The target was a response regulatory domain-containing protein from Ponticaulis: MTGPFSGHALLVEDNTIIALDVADMLESMGAAQVHVANNCDEAMDILNNHPIAYAVVDVMLDGQTCEPVALSLSQQAIPFIYASGMNELQASLPEAPNVTKPYSPDALLSALENSIRRGWDLKPA

The starting nanobody, numbered sequentially along its chain, was: QVQLQESGGGLVQPGGSLRLSCAASGSVSGILLTGWYRQPPGKQREWVATITKSGILFYADSVKGRFAISRDNAKNTVYLQMNDLKPEDTAVYYCNAVQRYKQSWGQGTQVTVSS

All structures and effects described here were predicted by computation, and none was measured in an experiment.

The first mutant, Ser54Lys, replaced a CDR2 serine that hydrogen-bonded to Glu113 on a target helix. It was predicted to bind more weakly than the starting design, which remained the parent sequence. Its binding mode was uncertain, so the cause could not be traced.

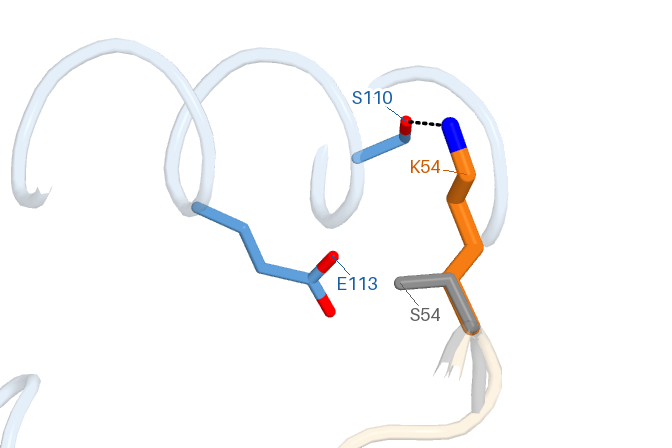
Ser54Lys is shown with the old side chain in gray, the new one in orange, and target residues Ser110 and Glu113 in blue. Dashes in these pictures mark polar contacts in a single prediction; a bond that most other predictions lack is treated as absent in the text.

Ile56Thr/Gln103Asn changed a CDR2 isoleucine lying against the target's Glu113 and Arg117, and a CDR3 glutamine hydrogen-bonded to the backbone of target Ser28. The predicted effect was positive, and this became the parent sequence. Thr56 stayed against Arg117 and added a hydrogen bond to it, while Asn103 kept the Ser28 bond. A small polar residue may suit those charged surroundings better, although neither mutation was tried alone.

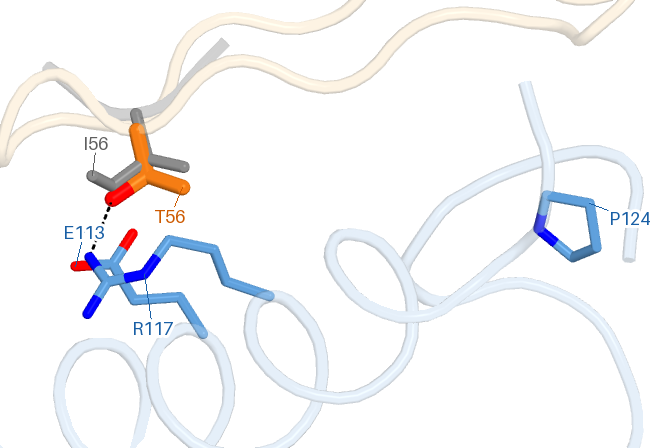
Ile56Thr is shown with target residues Glu113, Arg117 and Pro124.

Gln99Glu put a negative charge on a CDR3 residue that only grazed target Ser28. The mutant was predicted to bind more tightly and was carried forward. Glu99 remained just as peripheral, but the binder's Tyr101 picked up packing against target Asp24. The benefit may have been indirect, since Glu99's own contacts did not explain it.

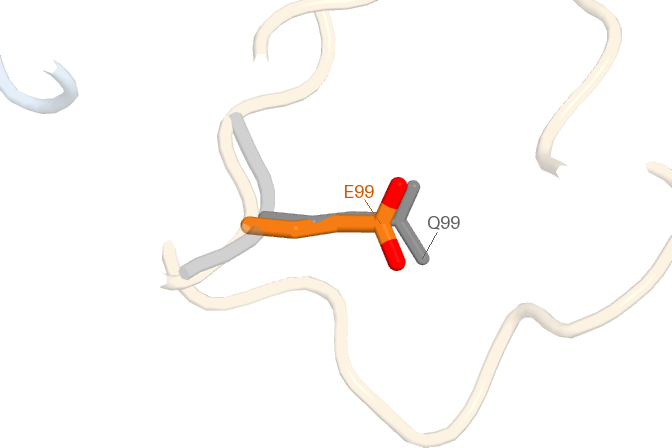
Gln99Glu is shown with no target residue near enough to be drawn.

Phe58Tyr/Tyr101Ala altered two aromatic residues. Phe58 in CDR2 rested against the target's Pro4, Arg117 and Trp120, while Tyr101 in CDR3 hydrogen-bonded to target Asp21 and lay against Asp24. Predicted binding was far weaker, and the parent sequence was kept. No reliable complex emerged. A hydroxyl added in a largely nonpolar site, the loss of the Tyr101 ring, or both could have been responsible.

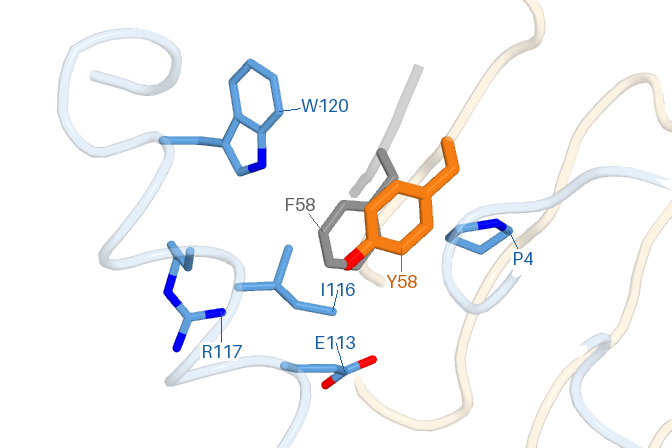
Phe58Tyr is shown among target residues Pro4, Ile116, Arg117 and Trp120.

Phe58Val/Val98Leu shrank the same phenylalanine and enlarged a CDR3 valine that touched the target's Ser28 and Met29. The predicted effect was strongly negative, so neither mutation was retained. The nanobody could not be placed with confidence. Valine may have left a gap beside target Trp120, or leucine may have crowded the helix carrying Met29.

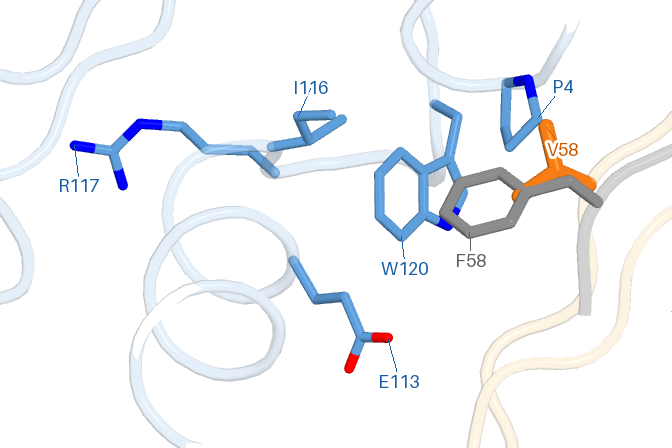
Phe58Val is shown near the target's Pro4, Ile116, Arg117 and Trp120.

Leu33Tyr/Phe58Pro paired another replacement of Phe58 with a change in CDR1, where Leu33 sat in a hydrophobic patch formed by the target's Phe5, Met29 and Leu109. This mutant was predicted to bind much more weakly and was dropped. Its interface was poorly defined. Tyrosine was possibly too large for the patch, while proline removed an aromatic ring and could have distorted the binder's backbone.

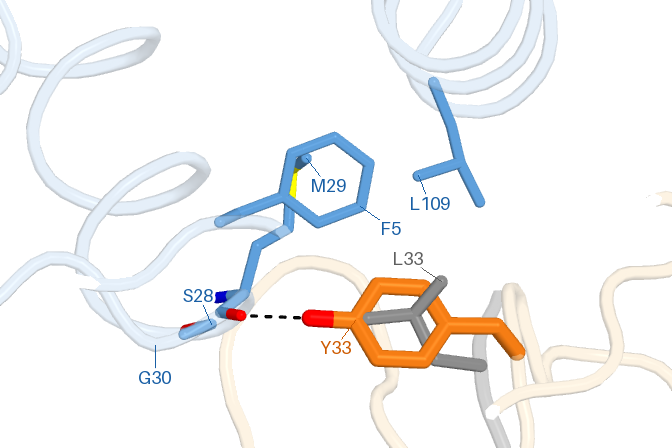
Leu33Tyr is shown with target residues Phe5, Ser28, Met29 and Leu109.

In Leu32Val/Lys53Phe, the original CDR1 leucine contacted the target's Met25, Pro105 and Leu109, and the CDR2 lysine formed a salt bridge with target Asp106. Modelled binding fell sharply, leaving the parent sequence in place. There was no dependable structure to inspect, but valine has less reach than leucine and phenylalanine cannot pair with a carboxylate, so either might have contributed.

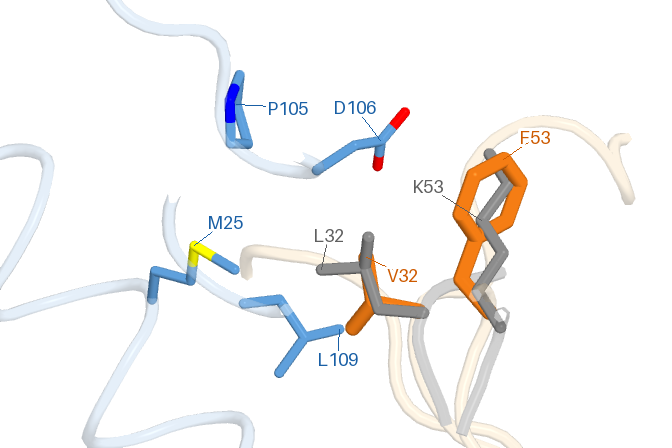
Leu32Val/Lys53Phe is shown with target residues Met25, Pro105, Asp106 and Leu109.

Phe58His changed only the ring that lay against the target's Pro4, Arg117 and Trp120. The predicted effect was large and negative, and the mutation was discarded. Although the new contacts were uncertain, the loss could be assigned to this position. Histidine is smaller and more polar than phenylalanine, which suggested that aromatic character alone was not enough.

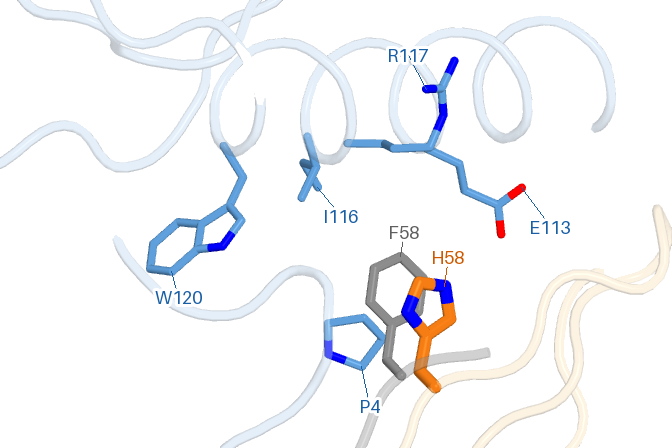
Phe58His is shown beside target residues Pro4, Ile116, Arg117 and Trp120.

Leu33Glu/Lys102Arg replaced the leucine facing the target's Phe5, Met29 and Leu109, along with a CDR3 lysine that brushed target Ser28. Much weaker binding was predicted, and the parent sequence stood. The mutant had no well-defined placement. Burying a carboxylate among hydrophobic residues seemed a likelier cause than the conservative arginine swap, though the two were not separated.

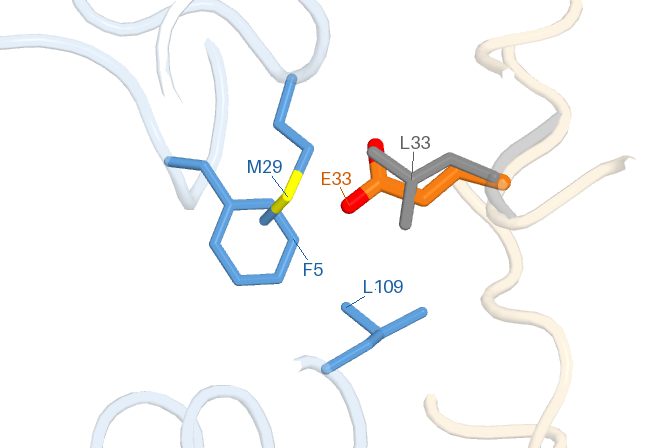
Leu33Glu is overlaid on the parent sequence's pose, with target residues Phe5, Met29 and Leu109.

Ser54Lys was then tried in the updated parent sequence, again removing the serine's hydrogen bond to target Glu113. Predicted binding was essentially unchanged, and serine was kept. Lys54 lay along the target's Ser110 and Glu113 and hydrogen-bonded to Ser110 and Asn114, while the backbone of binder Leu57 gained a bond to target Arg117. These contacts may have offset the lost one. The contrast with the earlier attempt suggested that the effect depended on the surrounding sequence.

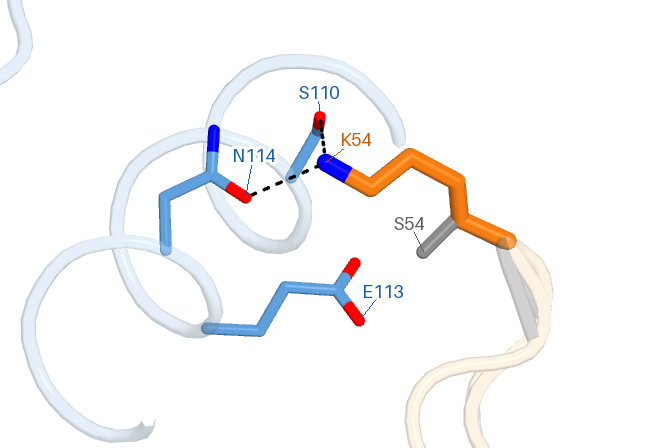
Ser54Lys is shown with target residues Ser110, Glu113 and Asn114.

Val98Ala trimmed the CDR3 valine that rested on the target's Ser28 and Met29. This mutant was predicted to bind more tightly and became the parent sequence. Ala98 made only glancing contact with those residues, so extra packing there was not the explanation. A smaller side chain may have let the loop settle more comfortably against the helix.

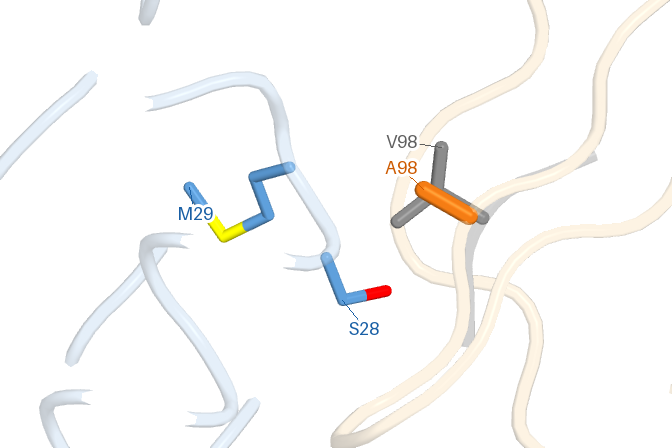
Val98Ala is shown beside target residues Ser28 and Met29.

Leu32Tyr/Leu33Lys replaced both CDR1 leucines, which together covered the target's Phe5, Met25, Met29, Pro105 and Leu109. The predicted effect was strongly negative, and both leucines stayed. No trustworthy arrangement of the complex was found. A bulky ring and a charged amine were each plausibly a poor match for this nonpolar surface.

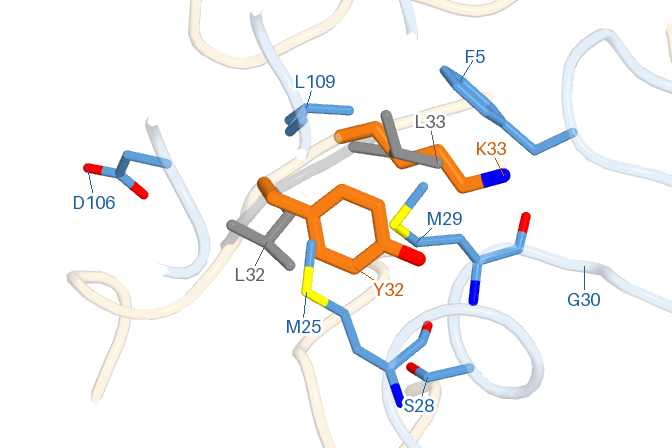
Leu32Tyr/Leu33Lys is overlaid on the parent sequence's pose, with target residues including Phe5, Met25, Met29 and Leu109.

Thr52Tyr/Ala98Ser changed a CDR2 threonine that touched and hydrogen-bonded to target Glu113, plus the alanine skimming target Ser28 and Met29. The pair was predicted to bind far more weakly and was set aside. Its contacts could not be established. Tyrosine may not have fitted the threonine's space, although a penalty from the serine hydroxyl could not be excluded.

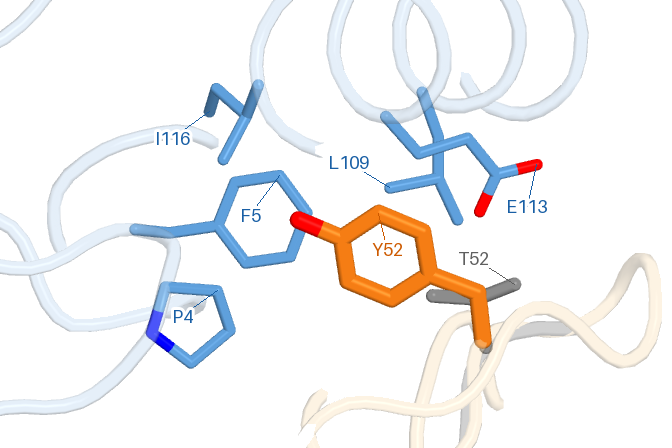
Thr52Tyr is overlaid on the parent sequence's pose, with target residues Pro4, Phe5, Leu109, Glu113 and Ile116.

Lys102Gly/Asn103Gln altered two CDR3 residues that hydrogen-bonded to target Ser28, the lysine through its backbone and the asparagine through its side chain. The predicted effect was roughly neutral, so the parent sequence was retained. Gly102 made only light contact with Ser28, while Gln103 kept the bond to its backbone. Apparently the lysine side chain was dispensable and either amide could serve.

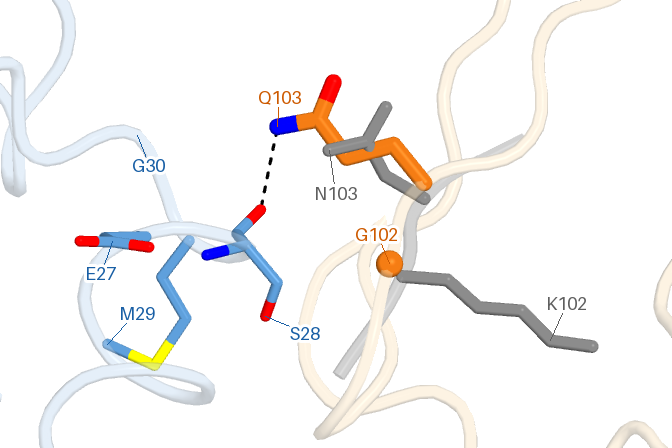
Lys102Gly/Asn103Gln is shown with target residues Glu27, Ser28, Met29 and Gly30.

Arg100Met/Lys102Gly combined that glycine with replacement of a CDR3 arginine, which formed a salt bridge to target Asp21, lay against Met25 and Pro105, and shared a backbone hydrogen bond with Met25. Tighter binding was predicted, and both mutations were adopted. Met100 packed against all three target residues, kept the backbone bond and added another to Ser28. The backbone of Gly102 also bonded to Ser28, and binder Ala98 gained packing on target Met29. Nonpolar packing and a closer loop fit may have outweighed the lost salt bridge, though the methionine was never tried alone.

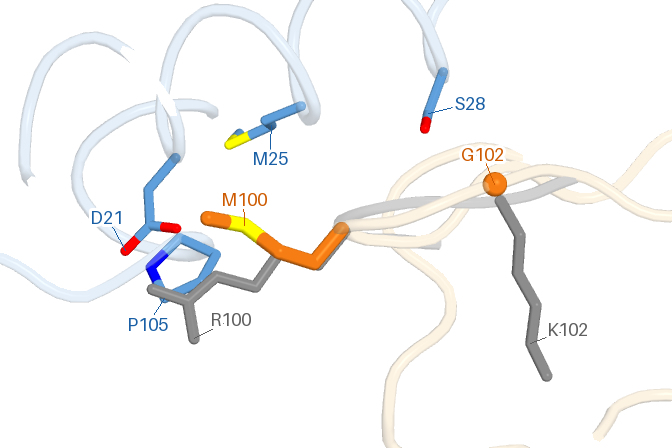
Arg100Met/Lys102Gly is shown with target residues Asp21, Met25, Ser28 and Pro105.

Thr52Ile/Leu57Phe fell within CDR2, where Thr52 touched the target's Phe5 and hydrogen-bonded to Glu113, and the Leu57 backbone bonded to target Arg117. The predicted effect was negative, and the pair was not kept. Ile52 contacted target Phe5 and Leu109 but lost Glu113, while Phe57 preserved the backbone bond. Binder Thr56 gained a bond to Glu113, but Leu32 and Leu33 lost their packing on target Pro105 and Leu109, respectively. Losing the hydroxyl and disturbing CDR1 may both have mattered.

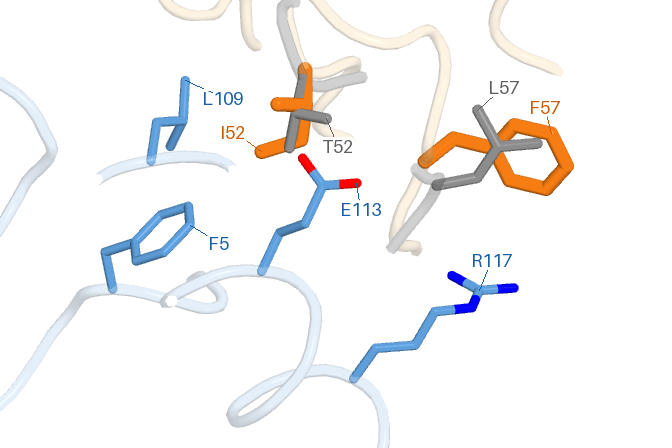
Thr52Ile/Leu57Phe is shown with target residues Phe5, Leu109, Glu113 and Arg117.

Phe58Leu substituted an aliphatic side chain for the ring, which by then contacted the target's Pro4, Ile116, Arg117 and Trp120. The mutant was predicted to bind much more weakly, and phenylalanine stayed. Leu58 reached only Pro4 and Trp120. The binder's Trp47, Leu57 and Ala98 also lost contacts with target Trp120, Arg117 and Met29, respectively, although Thr56 gained hydrogen bonds to target Glu113 and Arg117. The broad, flat ring probably helped to seat neighbouring parts of the interface.

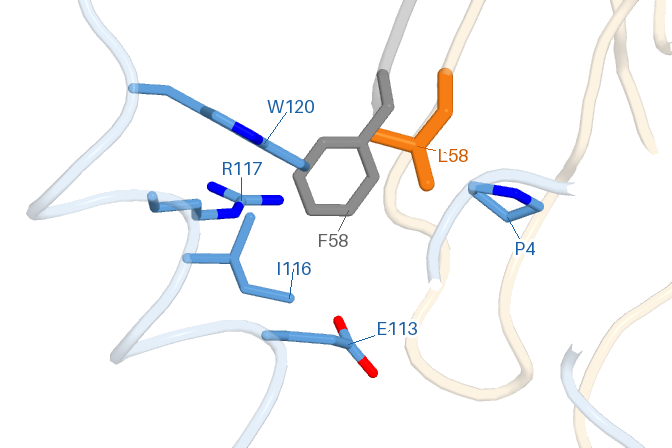
Phe58Leu is shown among target residues Pro4, Ile116, Arg117 and Trp120.

The best design carried Ile56Thr/Val98Ala/Gln99Glu/Arg100Met/Lys102Gly/Gln103Asn, had a confidently modelled interface, and was predicted to bind far more tightly than the starting nanobody: QVQLQESGGGLVQPGGSLRLSCAASGSVSGILLTGWYRQPPGKQREWVATITKSGTLFYADSVKGRFAISRDNAKNTVYLQMNDLKPEDTAVYYCNAAEMYGNSWGQGTQVTVSS

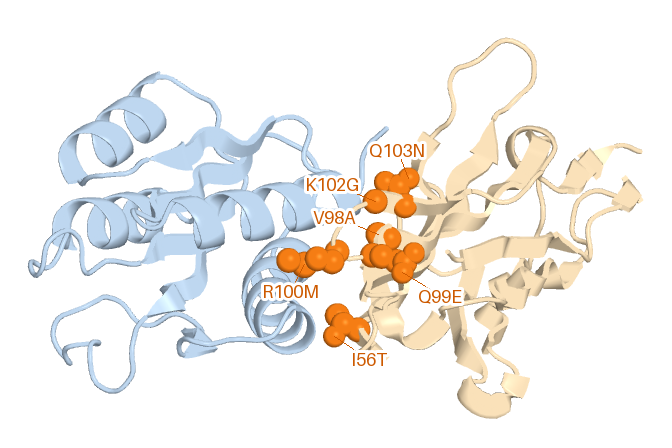
The final complex is shown with the target in pale blue, the binder in pale orange, and side chains that differ from the start as orange spheres.

Overall, the predictions favored a conserved hydrophobic core with adjustments around it. The clearest preference was for binder Phe58 against the target's Pro4, Ile116, Arg117 and Trp120, where neither histidine nor leucine could substitute. Leucines at binder positions 32 and 33 suited the nonpolar patch around target Leu109, although the shorter, aromatic and charged alternatives were tried only in pairs. In CDR2, the favored design kept small hydroxyl-bearing residues at 52, 54 and 56 facing target Glu113 and Arg117, with Lys53 paired to target Asp106. Its framework residues Tyr37, Trp47 and Trp105 covered the target's N-terminus and were never varied.

In CDR3, the predictions favored a small alanine at 98, glutamate at 99, and methionine at 100 together with glycine at 102. That loop held target Met25 and Ser28 through backbone hydrogen bonds, while Tyr101 bonded to target Asp21. The changes to avoid were any of the tested replacements of Phe58 and, less certainly, charge or bulk at the CDR1 leucines, larger residues at 52 or 98, and removal of Lys53 or Tyr101.